# Side-chain substitutions in a nanobody directed at KhpA

The starting design was a nanobody (VHH) modelled against the helices, strands and adjoining loops of the bacterial RNA-binding protein KhpA.

Target sequence: MHEDQQFLETLVKALVDHPEVVKTNRTVDEMGVLLTLDVHAEDMGKIIGRSGNTAKAIRTLLRVVGMKHDARVNLKINEPEGGRVSRDMEASMEPNGNDVPNEPKSLDQAIDDLKI

Starting nanobody sequence: QVQLVETGGGLVQPGGSLRLSCTASGFTVSDYHMNWVRQAPGKGLEWLSSIYGESGSTLYADSVKGRFTISRDNAKNTLYLQMNSLQPDDTAVYFCAKENYGLYEPPKLYWGQGTQVTVSS

Computed backbone of the complex, before any changes:
């Protein structure tokens, strides 16, 4: 298993309540590496986080792992079969957060703090 | 109101060099992940290089590593691609692309109209 895919699985399994159904798939094309992630519907909120901040952090960490291996790594978070993002999850997103930059300064600072 | 304008393309002989420019307006280049991609005739998009927002770190596809250099001038809000050792299979329309945030889907690219690069004898 490629290091980027293994990292994603390890990280996500540590974050969710149903690690046994976490699945990843890795494809490579001319636009780079695409990782897809499947989680239990009940865990979707943990992966997305308030205002999408957890998903942004996961994407940022994957970018760093990808750069270590000279790869542009992208993440698709699959919606669960029959599952929908709940109205409560949508309501927890900030009303004006749709155009948030890919790499907000506060998020990068929080990640740097975690690295010591 | 986001706009990306690529310039600097043209006809060049094999082994030649070109420098592409991409002037951005409506956003600050250093706040976003920026990319160069290309589309050869009859083919899909191929990612070539990225420069990442705050860090300025760069990444290259294997097909161009060592030959192409991405850079930016934040004072001019402009992205560059220096292309050396060009070969006929580098013939394509080259696009400067801004990554837009994606929650579930990968970040979507917003790109300009492109600039044609033709490498031929």
């Amino acid at each position: 298993m490629h290091e980027d895919q293994q990292f994603l699985e390890t990280l996500v399994k540590a974050l969710v309540d149903h690690p046994e159904v976490v699945k990843t798939n890795r494809t490579v094309d001319e636009m780079g590496v695409l990782l897809t992630l499947d989680v239990h519907a009940e865990d979707m909120g943990k992966i997305i986080g308030r205002s999408g901040n957890t998903a942004k952090a996961i994407r940022t960490l994957l970018r760093v792992v990808g750069m270590k291996h000279d790869a542009r790594v992208n993440l698709k978070i699959n919606e669960p079969e029959g599952g929908r993002v709940s109205r409560d999850m949508e309501a927890s997103m900030e009303p004006n957060g749709n155009d948030v930059p890919n790499e907000p300064k506060s998020l990068d600072q929080a990640i740097d703090d975690l690295k010591i | 109101q986001v706009q990306l304008v690529e310039t600097g393309g043209g006809l060049v002989q094999p082994g030649g060099s070109l420098r592409l420019s991409c002037t951005a307006s409506g956003f600050t280049v250093s706040d976003y992940h920026m990319n160069w991609v290309r589309q050869a005739p009859g083919k899909g998009l191929e990612w070539l290089s990225s420069i990442y927002g705050e860090s300025g770190s760069t990444l290259y596809a294997d097909s161009v590593k060592g030959r192409f250099t991405i850079s930016r001038d934040n004072a001019k809000n402009t992205l560059y691609l220096q292309m050396n050792s060009l070969q006929p299979d580098d013939t394509a329309v080259y696009f400067c692309a801004k990554e837009n945030y994606g929650l579930y889907e990968p970040p979507k690219l917003y790109w300009g109209q492109g600039t044609q690069v033709t490498v031929s004898s």

All complexes were computed models, and the binding outcomes were predictions drawn from them, not measurements. Residues are numbered sequentially along each chain, not by an antibody scheme.

The binder's CDR3 loop lay between helix and strand. Its backbone from Gly102 to Glu105 formed hydrogen bonds with target Arg59, and Tyr104 paired backbone to backbone with target Ile77. In CDR2, Tyr52, Ser57 and Leu59 gathered around target Met67, while framework residues Val37 and Trp47 met target Met31. Salt bridges joined binder Glu99 to target Arg72 and binder Lys65 to target Asp70.

Each new design was compared with the reference, meaning the best design up to that point.

## p.Tyr104Leu

If edited by p.Tyr104Leu, the starting binder was predicted to bind more strongly. In CDR3, the tyrosine had rested against target Ile48, Ile77 and Glu79. Leucine kept these neighbours and the backbone hydrogen bonds to Arg59 and Ile77, and also reached target Val85. A smaller aliphatic side chain may have fitted this partly nonpolar site more comfortably than a phenol ring. This design became the reference.

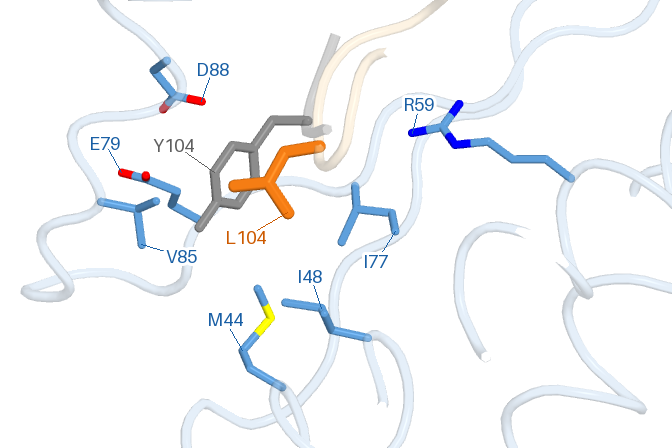
The p.Tyr104Leu site, with the old side chain in gray, the new one in orange, and target residues including Ile48, Ile77 and Val85 in blue. Here and below, any dashes link polar atoms that lie close in one sampled model; the discussion ignores those that don't recur across predictions.

## p.Leu103Lys

The prediction for p.Leu103Lys was that it made the binder far worse. This CDR3 leucine had leaned on Ile48 in a target helix. Lysine kept the backbone bond to target Arg59 but lay against Gly52 and Asp88 instead, and the binder shifted. Trading a hydrophobic contact for a charged group probably accounted for the cost, and leucine was retained.

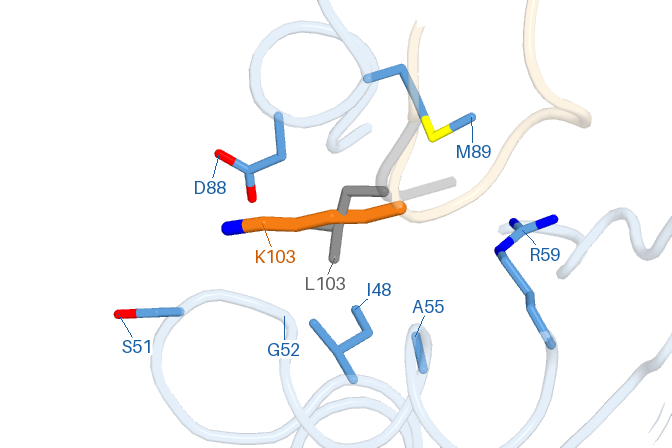
Binder p.Leu103Lys with target Ile48, Gly52, Arg59 and Asp88.

## p.Tyr110Met

Were the reference to take on p.Tyr110Met, the expected result would be essentially no change in binding. Neither residue at this late CDR3 position touched the target consistently, which may explain the indifference. Binder Pro106 regained a contact with target Asn74, without evident benefit. The substitution was not carried forward.

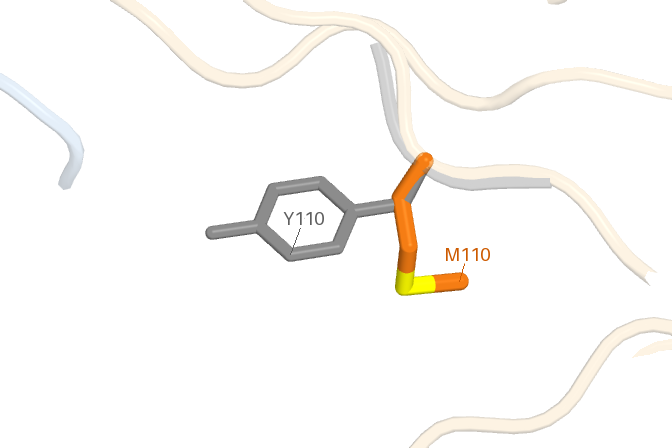
Binder p.Tyr110Met, with no target residue near enough to be drawn.

## p.Leu104Ile

In this binder, p.Leu104Ile did not appreciably alter predicted binding. Isoleucine preserved the backbone pairing with target Ile77 and the packing against Ile77 and Glu79, but gave up Ile48, Val85 and the hydrogen bond to Arg59. Elsewhere, binder Leu103 reached target Met89, and binder Glu54 approached the like charge of target Glu103. The strand pairing and an aliphatic side chain seemed to matter more than the contacts lost. The reference kept Leu104.

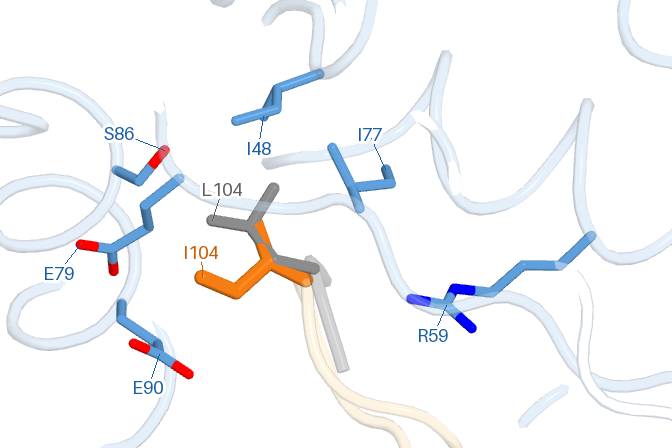
Binder p.Leu104Ile among target Ile48, Arg59, Ile77 and Glu79.

## p.Leu103Asp

If given p.Leu103Asp, the binder was expected to bind far less strongly. The backbone bond to target Arg59 survived, but the contact with Ile48 disappeared. Aspartate is short and costly to strip of water, so it was probably a poor partner for a nonpolar patch. With both charges now disfavoured here, the position appeared to need hydrophobicity. The reference stood.

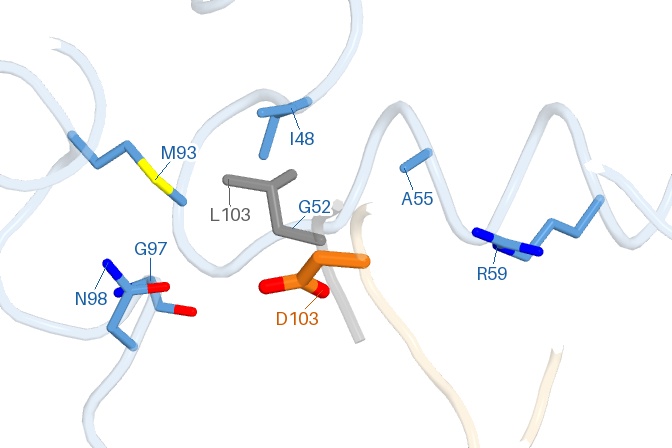
Binder p.Leu103Asp beside target Ile48, Gly52, Ala55 and Arg59.

## p.Glu99Leu

The computed verdict on p.Glu99Leu was much worse binding. Glu99, at the start of CDR3, had formed a salt bridge with target Arg72, which leucine cannot do. The variant could not be placed reliably on the target, so its contacts were unknown, but removal of the arginine's charge partner was a plausible cause. Glutamate stayed.

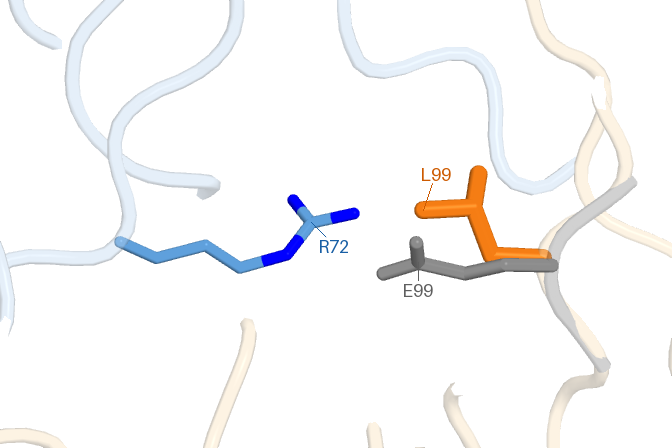
Binder p.Glu99Leu laid onto the earlier design's pose, with target Arg72.

## p.Leu59Phe

Were the binder to acquire p.Leu59Phe, the predicted result would be a large loss of binding. Leu59 in CDR2 had nestled against target Met67, Asp70 and Arg72. With phenylalanine, no dependable arrangement of the complex emerged. Since the ring is also hydrophobic, its bulk or rigid shape may have been the difficulty. The design was set aside.

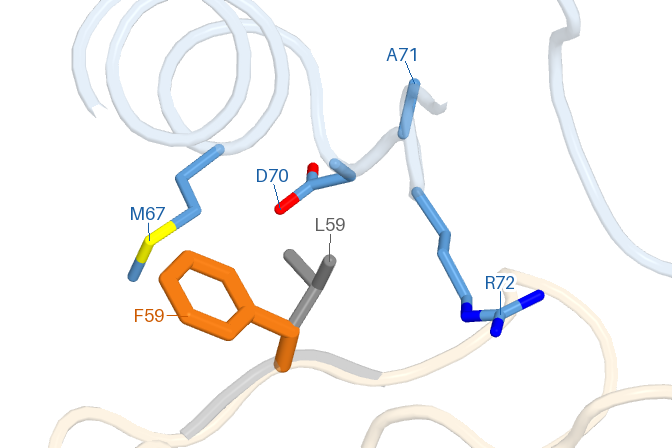
Binder p.Leu59Phe laid onto the earlier design's pose, with target Met67, Asp70, Ala71 and Arg72.

## p.Glu54Gln

In the reference, p.Glu54Gln left modelled binding about the same. This CDR2 glutamate had no persistent partner. Its neutral counterpart touched target Lys105 in a shifted pose, while binder Ser55 gained packing and a hydrogen bond with target Asp112. These additions near the target's C-terminus brought no clear advantage, and the substitution was not kept.

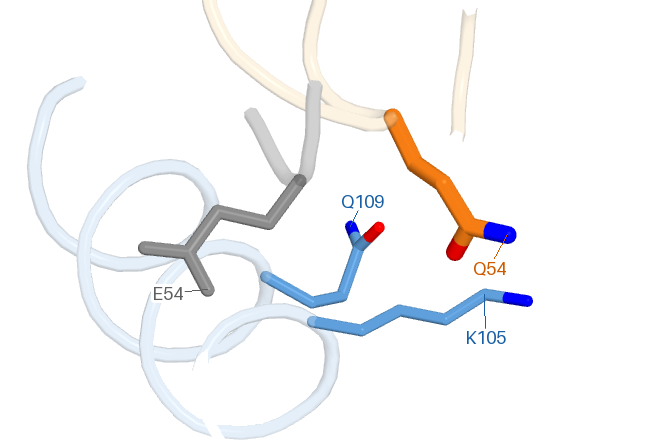
Binder p.Glu54Gln near target Lys105 and Gln109.

## p.Leu109Gln

If altered by p.Leu109Gln, the binder was predicted to bind less strongly. Leu109 in CDR3 had only grazed target Met31 and Arg72. Glutamine settled against Met31, but binder Leu104 lost target Val85, and binder Glu46 parted from target Glu30, ending both a contact and a like-charge approach. Leucine may have supplied a nonpolar edge that helped seat the binder, and it was retained.

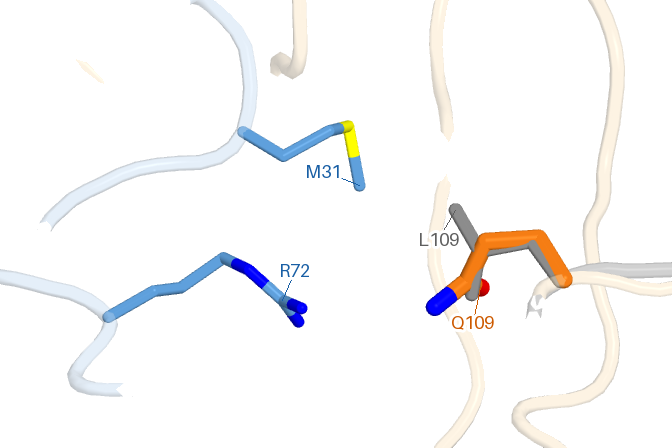
Binder p.Leu109Gln with target Met31 and Arg72.

## p.Glu105Tyr

According to the prediction, p.Glu105Tyr made the nanobody bind far worse. In the reference, this CDR3 glutamate lay along Lys76 of a target strand and formed a salt bridge with it. Tyrosine kept the packing and the backbone bond to target Arg59, and reached target Arg87 and Glu90 as the binder moved. The added surface apparently could not replace the ion pair, so the reference was unchanged.

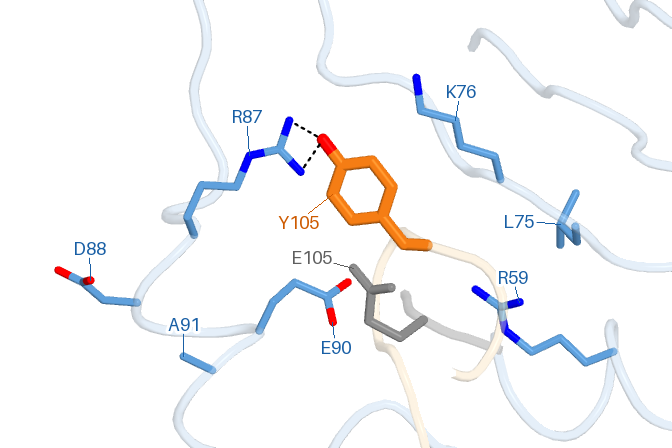
Binder p.Glu105Tyr among target Arg59, Lys76, Arg87 and Glu90.

## p.Ser50Gln

Were p.Ser50Gln introduced, a large loss of binding would be expected. The small CDR2 serine had made only glancing contact with target Arg72. Glutamine brushed both Arg63 and Arg72, the pose changed, and binder Glu99 gained a salt bridge with target Arg63. These contacts did not explain the loss, although the longer side chain may have crowded the interface. Serine was kept.

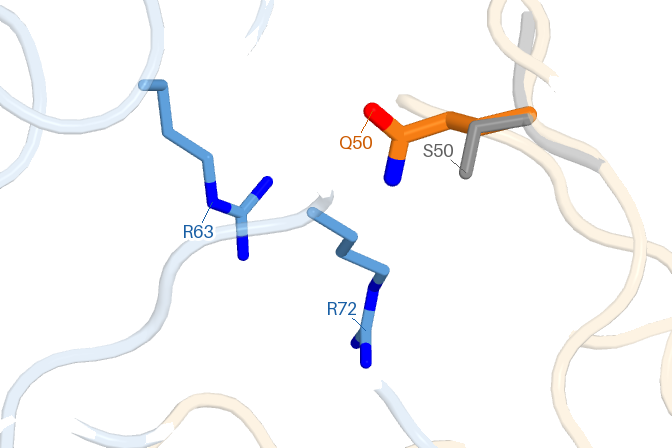
Binder p.Ser50Gln beside target Arg63 and Arg72.

## p.Glu105Arg

In this binder, p.Glu105Arg reduced predicted binding. Arginine held the backbone bond to target Arg59 but lost both the packing and the salt bridge with Lys76. The binder shifted, and its Leu103 met target Met89. As with tyrosine, the missing ion pair was the likely cause, though the contacts did not show why charge reversal cost less. Glu105 remained.

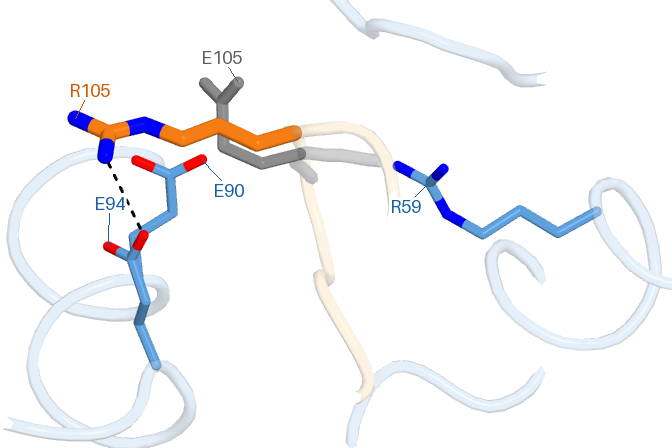
Binder p.Glu105Arg with target Arg59, Glu90 and Glu94.

## p.Leu59Asp

If it carried p.Leu59Asp, the binder was predicted to bind far more weakly. The leucine's contacts with target Met67, Asp70 and Arg72 gave way to a complex too uncertain to interpret. Aspartate would remove nonpolar surface and put negative charge near Asp70. Together with phenylalanine, it suggested that this site selected for both shape and hydrophobicity. The reference stood.

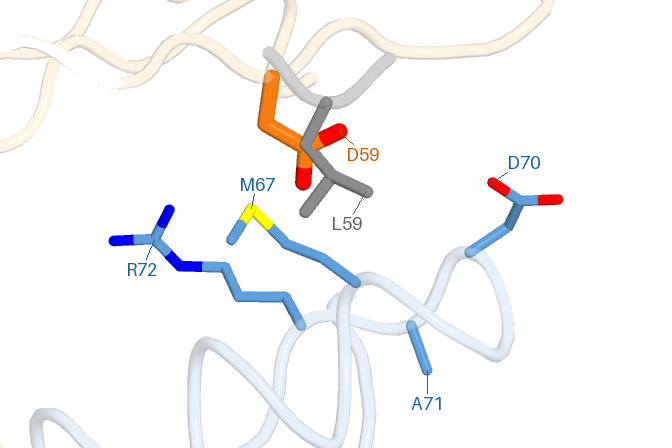
Binder p.Leu59Asp with target Met67, Asp70, Ala71 and Arg72.

## p.Leu109Glu

The modelled effect of p.Leu109Glu was much poorer binding. In place of leucine's light touch on target Met31 and Arg72, glutamate formed a salt bridge with Arg72, and the binder was repositioned. The new charge may have competed with binder Glu99 for that arginine. More generally, both polar replacements pointed to a preference for a nonpolar residue here. Leucine stayed.

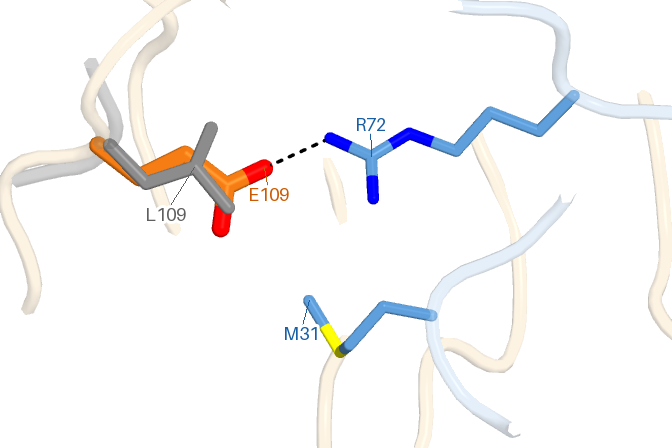
Binder p.Leu109Glu near target Met31 and Arg72.

## p.Gly102Gln

Were the reference to take on p.Gly102Gln, the predicted result would be a large improvement in binding. The CDR3 glycine had hydrogen-bonded through its backbone to target Arg59, whereas glutamine only skimmed that residue. The pose shifted, bringing binder Tyr101 against Arg59 and binder Pro106 against target Asn74.

The glutamine's own contacts did not explain the gain. Because glycine is unusually flexible, replacing it may have favoured a loop shape that presented its neighbours better. This design, which also carried Leu104, became the reference.

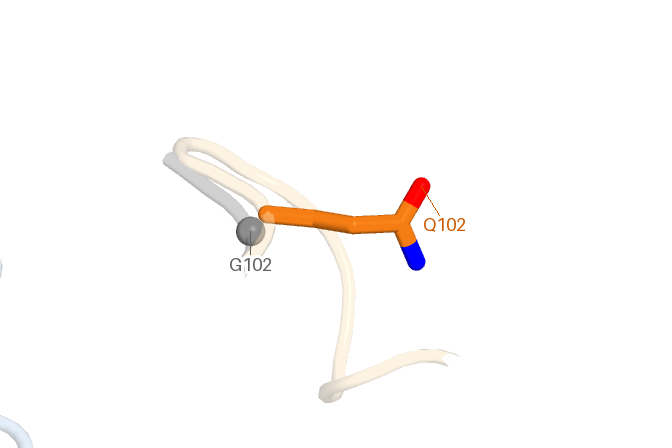
Binder p.Gly102Gln, with no target residue close enough to be shown.

## p.Leu103Phe

In the new reference, p.Leu103Phe reduced computed binding. Leucine had touched target Ile48 and Met93. Phenylalanine kept Met93 and the backbone bond to Arg59, but exchanged Ile48 for Ser51 and Gly52. Binder Tyr101 and Gln102 gained hydrogen bonds to target Gly52 and Arg59 respectively, and binder Leu104 reached Ile48, yet these did not compensate. Every replacement of Leu103 had lost its Ile48 contact, suggesting that this fit mattered, although remaining hydrophobic may have softened the penalty. Leucine was retained.

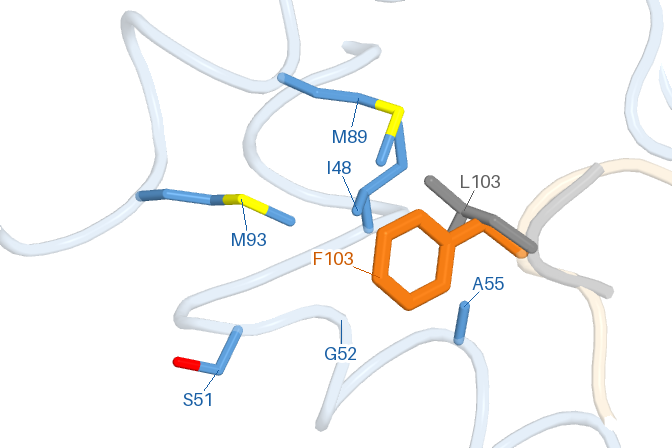
Binder p.Leu103Phe among target Ile48, Ser51, Gly52 and Met93.

## p.Ser57Tyr

If edited by p.Ser57Tyr, the binder was expected to bind about as strongly as before. The CDR2 serine had scarcely reached target Met67, whereas tyrosine lay against it and hydrogen-bonded to its backbone. As the pose moved, target Asp70 gained a hydrogen bond from the backbone of binder Tyr60 and packing from binder Lys65. The contacts did not reveal why these additions brought no net gain. The substitution was not adopted.

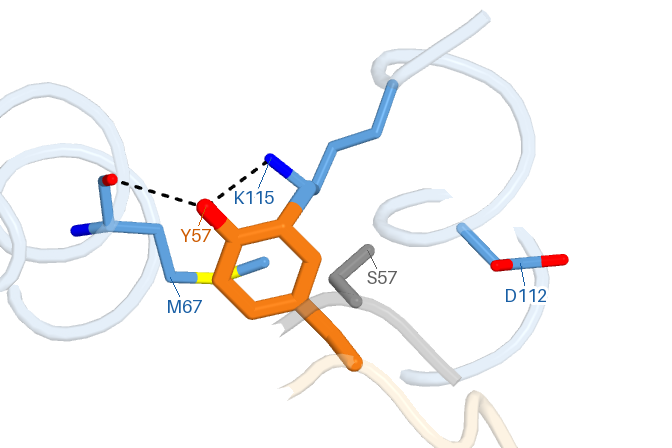
Binder p.Ser57Tyr with target Met67, Asp112 and Lys115.

## The final design and what KhpA favoured

The best design combined p.Tyr104Leu and p.Gly102Gln. It was predicted to bind far better than the starting nanobody, and its interface was modelled with confidence.

Final nanobody sequence: QVQLVETGGGLVQPGGSLRLSCTASGFTVSDYHMNWVRQAPGKGLEWLSSIYGESGSTLYADSVKGRFTISRDNAKNTLYLQMNSLQPDDTAVYFCAKENYQLLEPPKLYWGQGTQVTVSS

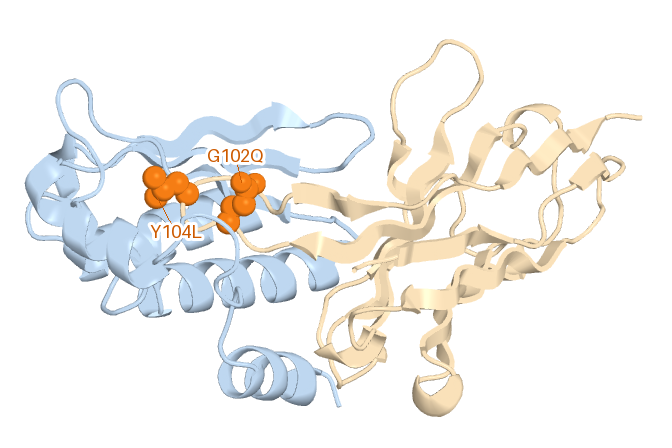
The whole final complex, with the target in pale blue, the binder in pale orange, and the Gln102 and Leu104 side chains as orange spheres.

The predictions favoured a CDR3 whose backbone engaged target Arg59 and paired with target Ile77. Within that loop, they preferred glutamine to glycine at 102, leucine at 103 against target Ile48, and an aliphatic residue at 104, where leucine and isoleucine fared alike. Glutamates at binder positions 99 and 105 complemented target Arg72 and Lys76. Outside CDR3, the models favoured Leu59 against target Met67 and a small serine at 50. Binder Val37, Trp47, Tyr52 and Lys65 also contributed contacts but were never varied.

The changes to avoid, on these predictions, were charged or aromatic replacements for binder Leu59 and Leu103, removal of either CDR3 glutamate, a longer side chain at 50, and polar residues at 109. The substitutions tried at 54, 57 and 110 made little difference. New contacts alone were a poor guide, and the models favoured keeping the existing ion pairs and close aliphatic fits while adjusting the loop around them.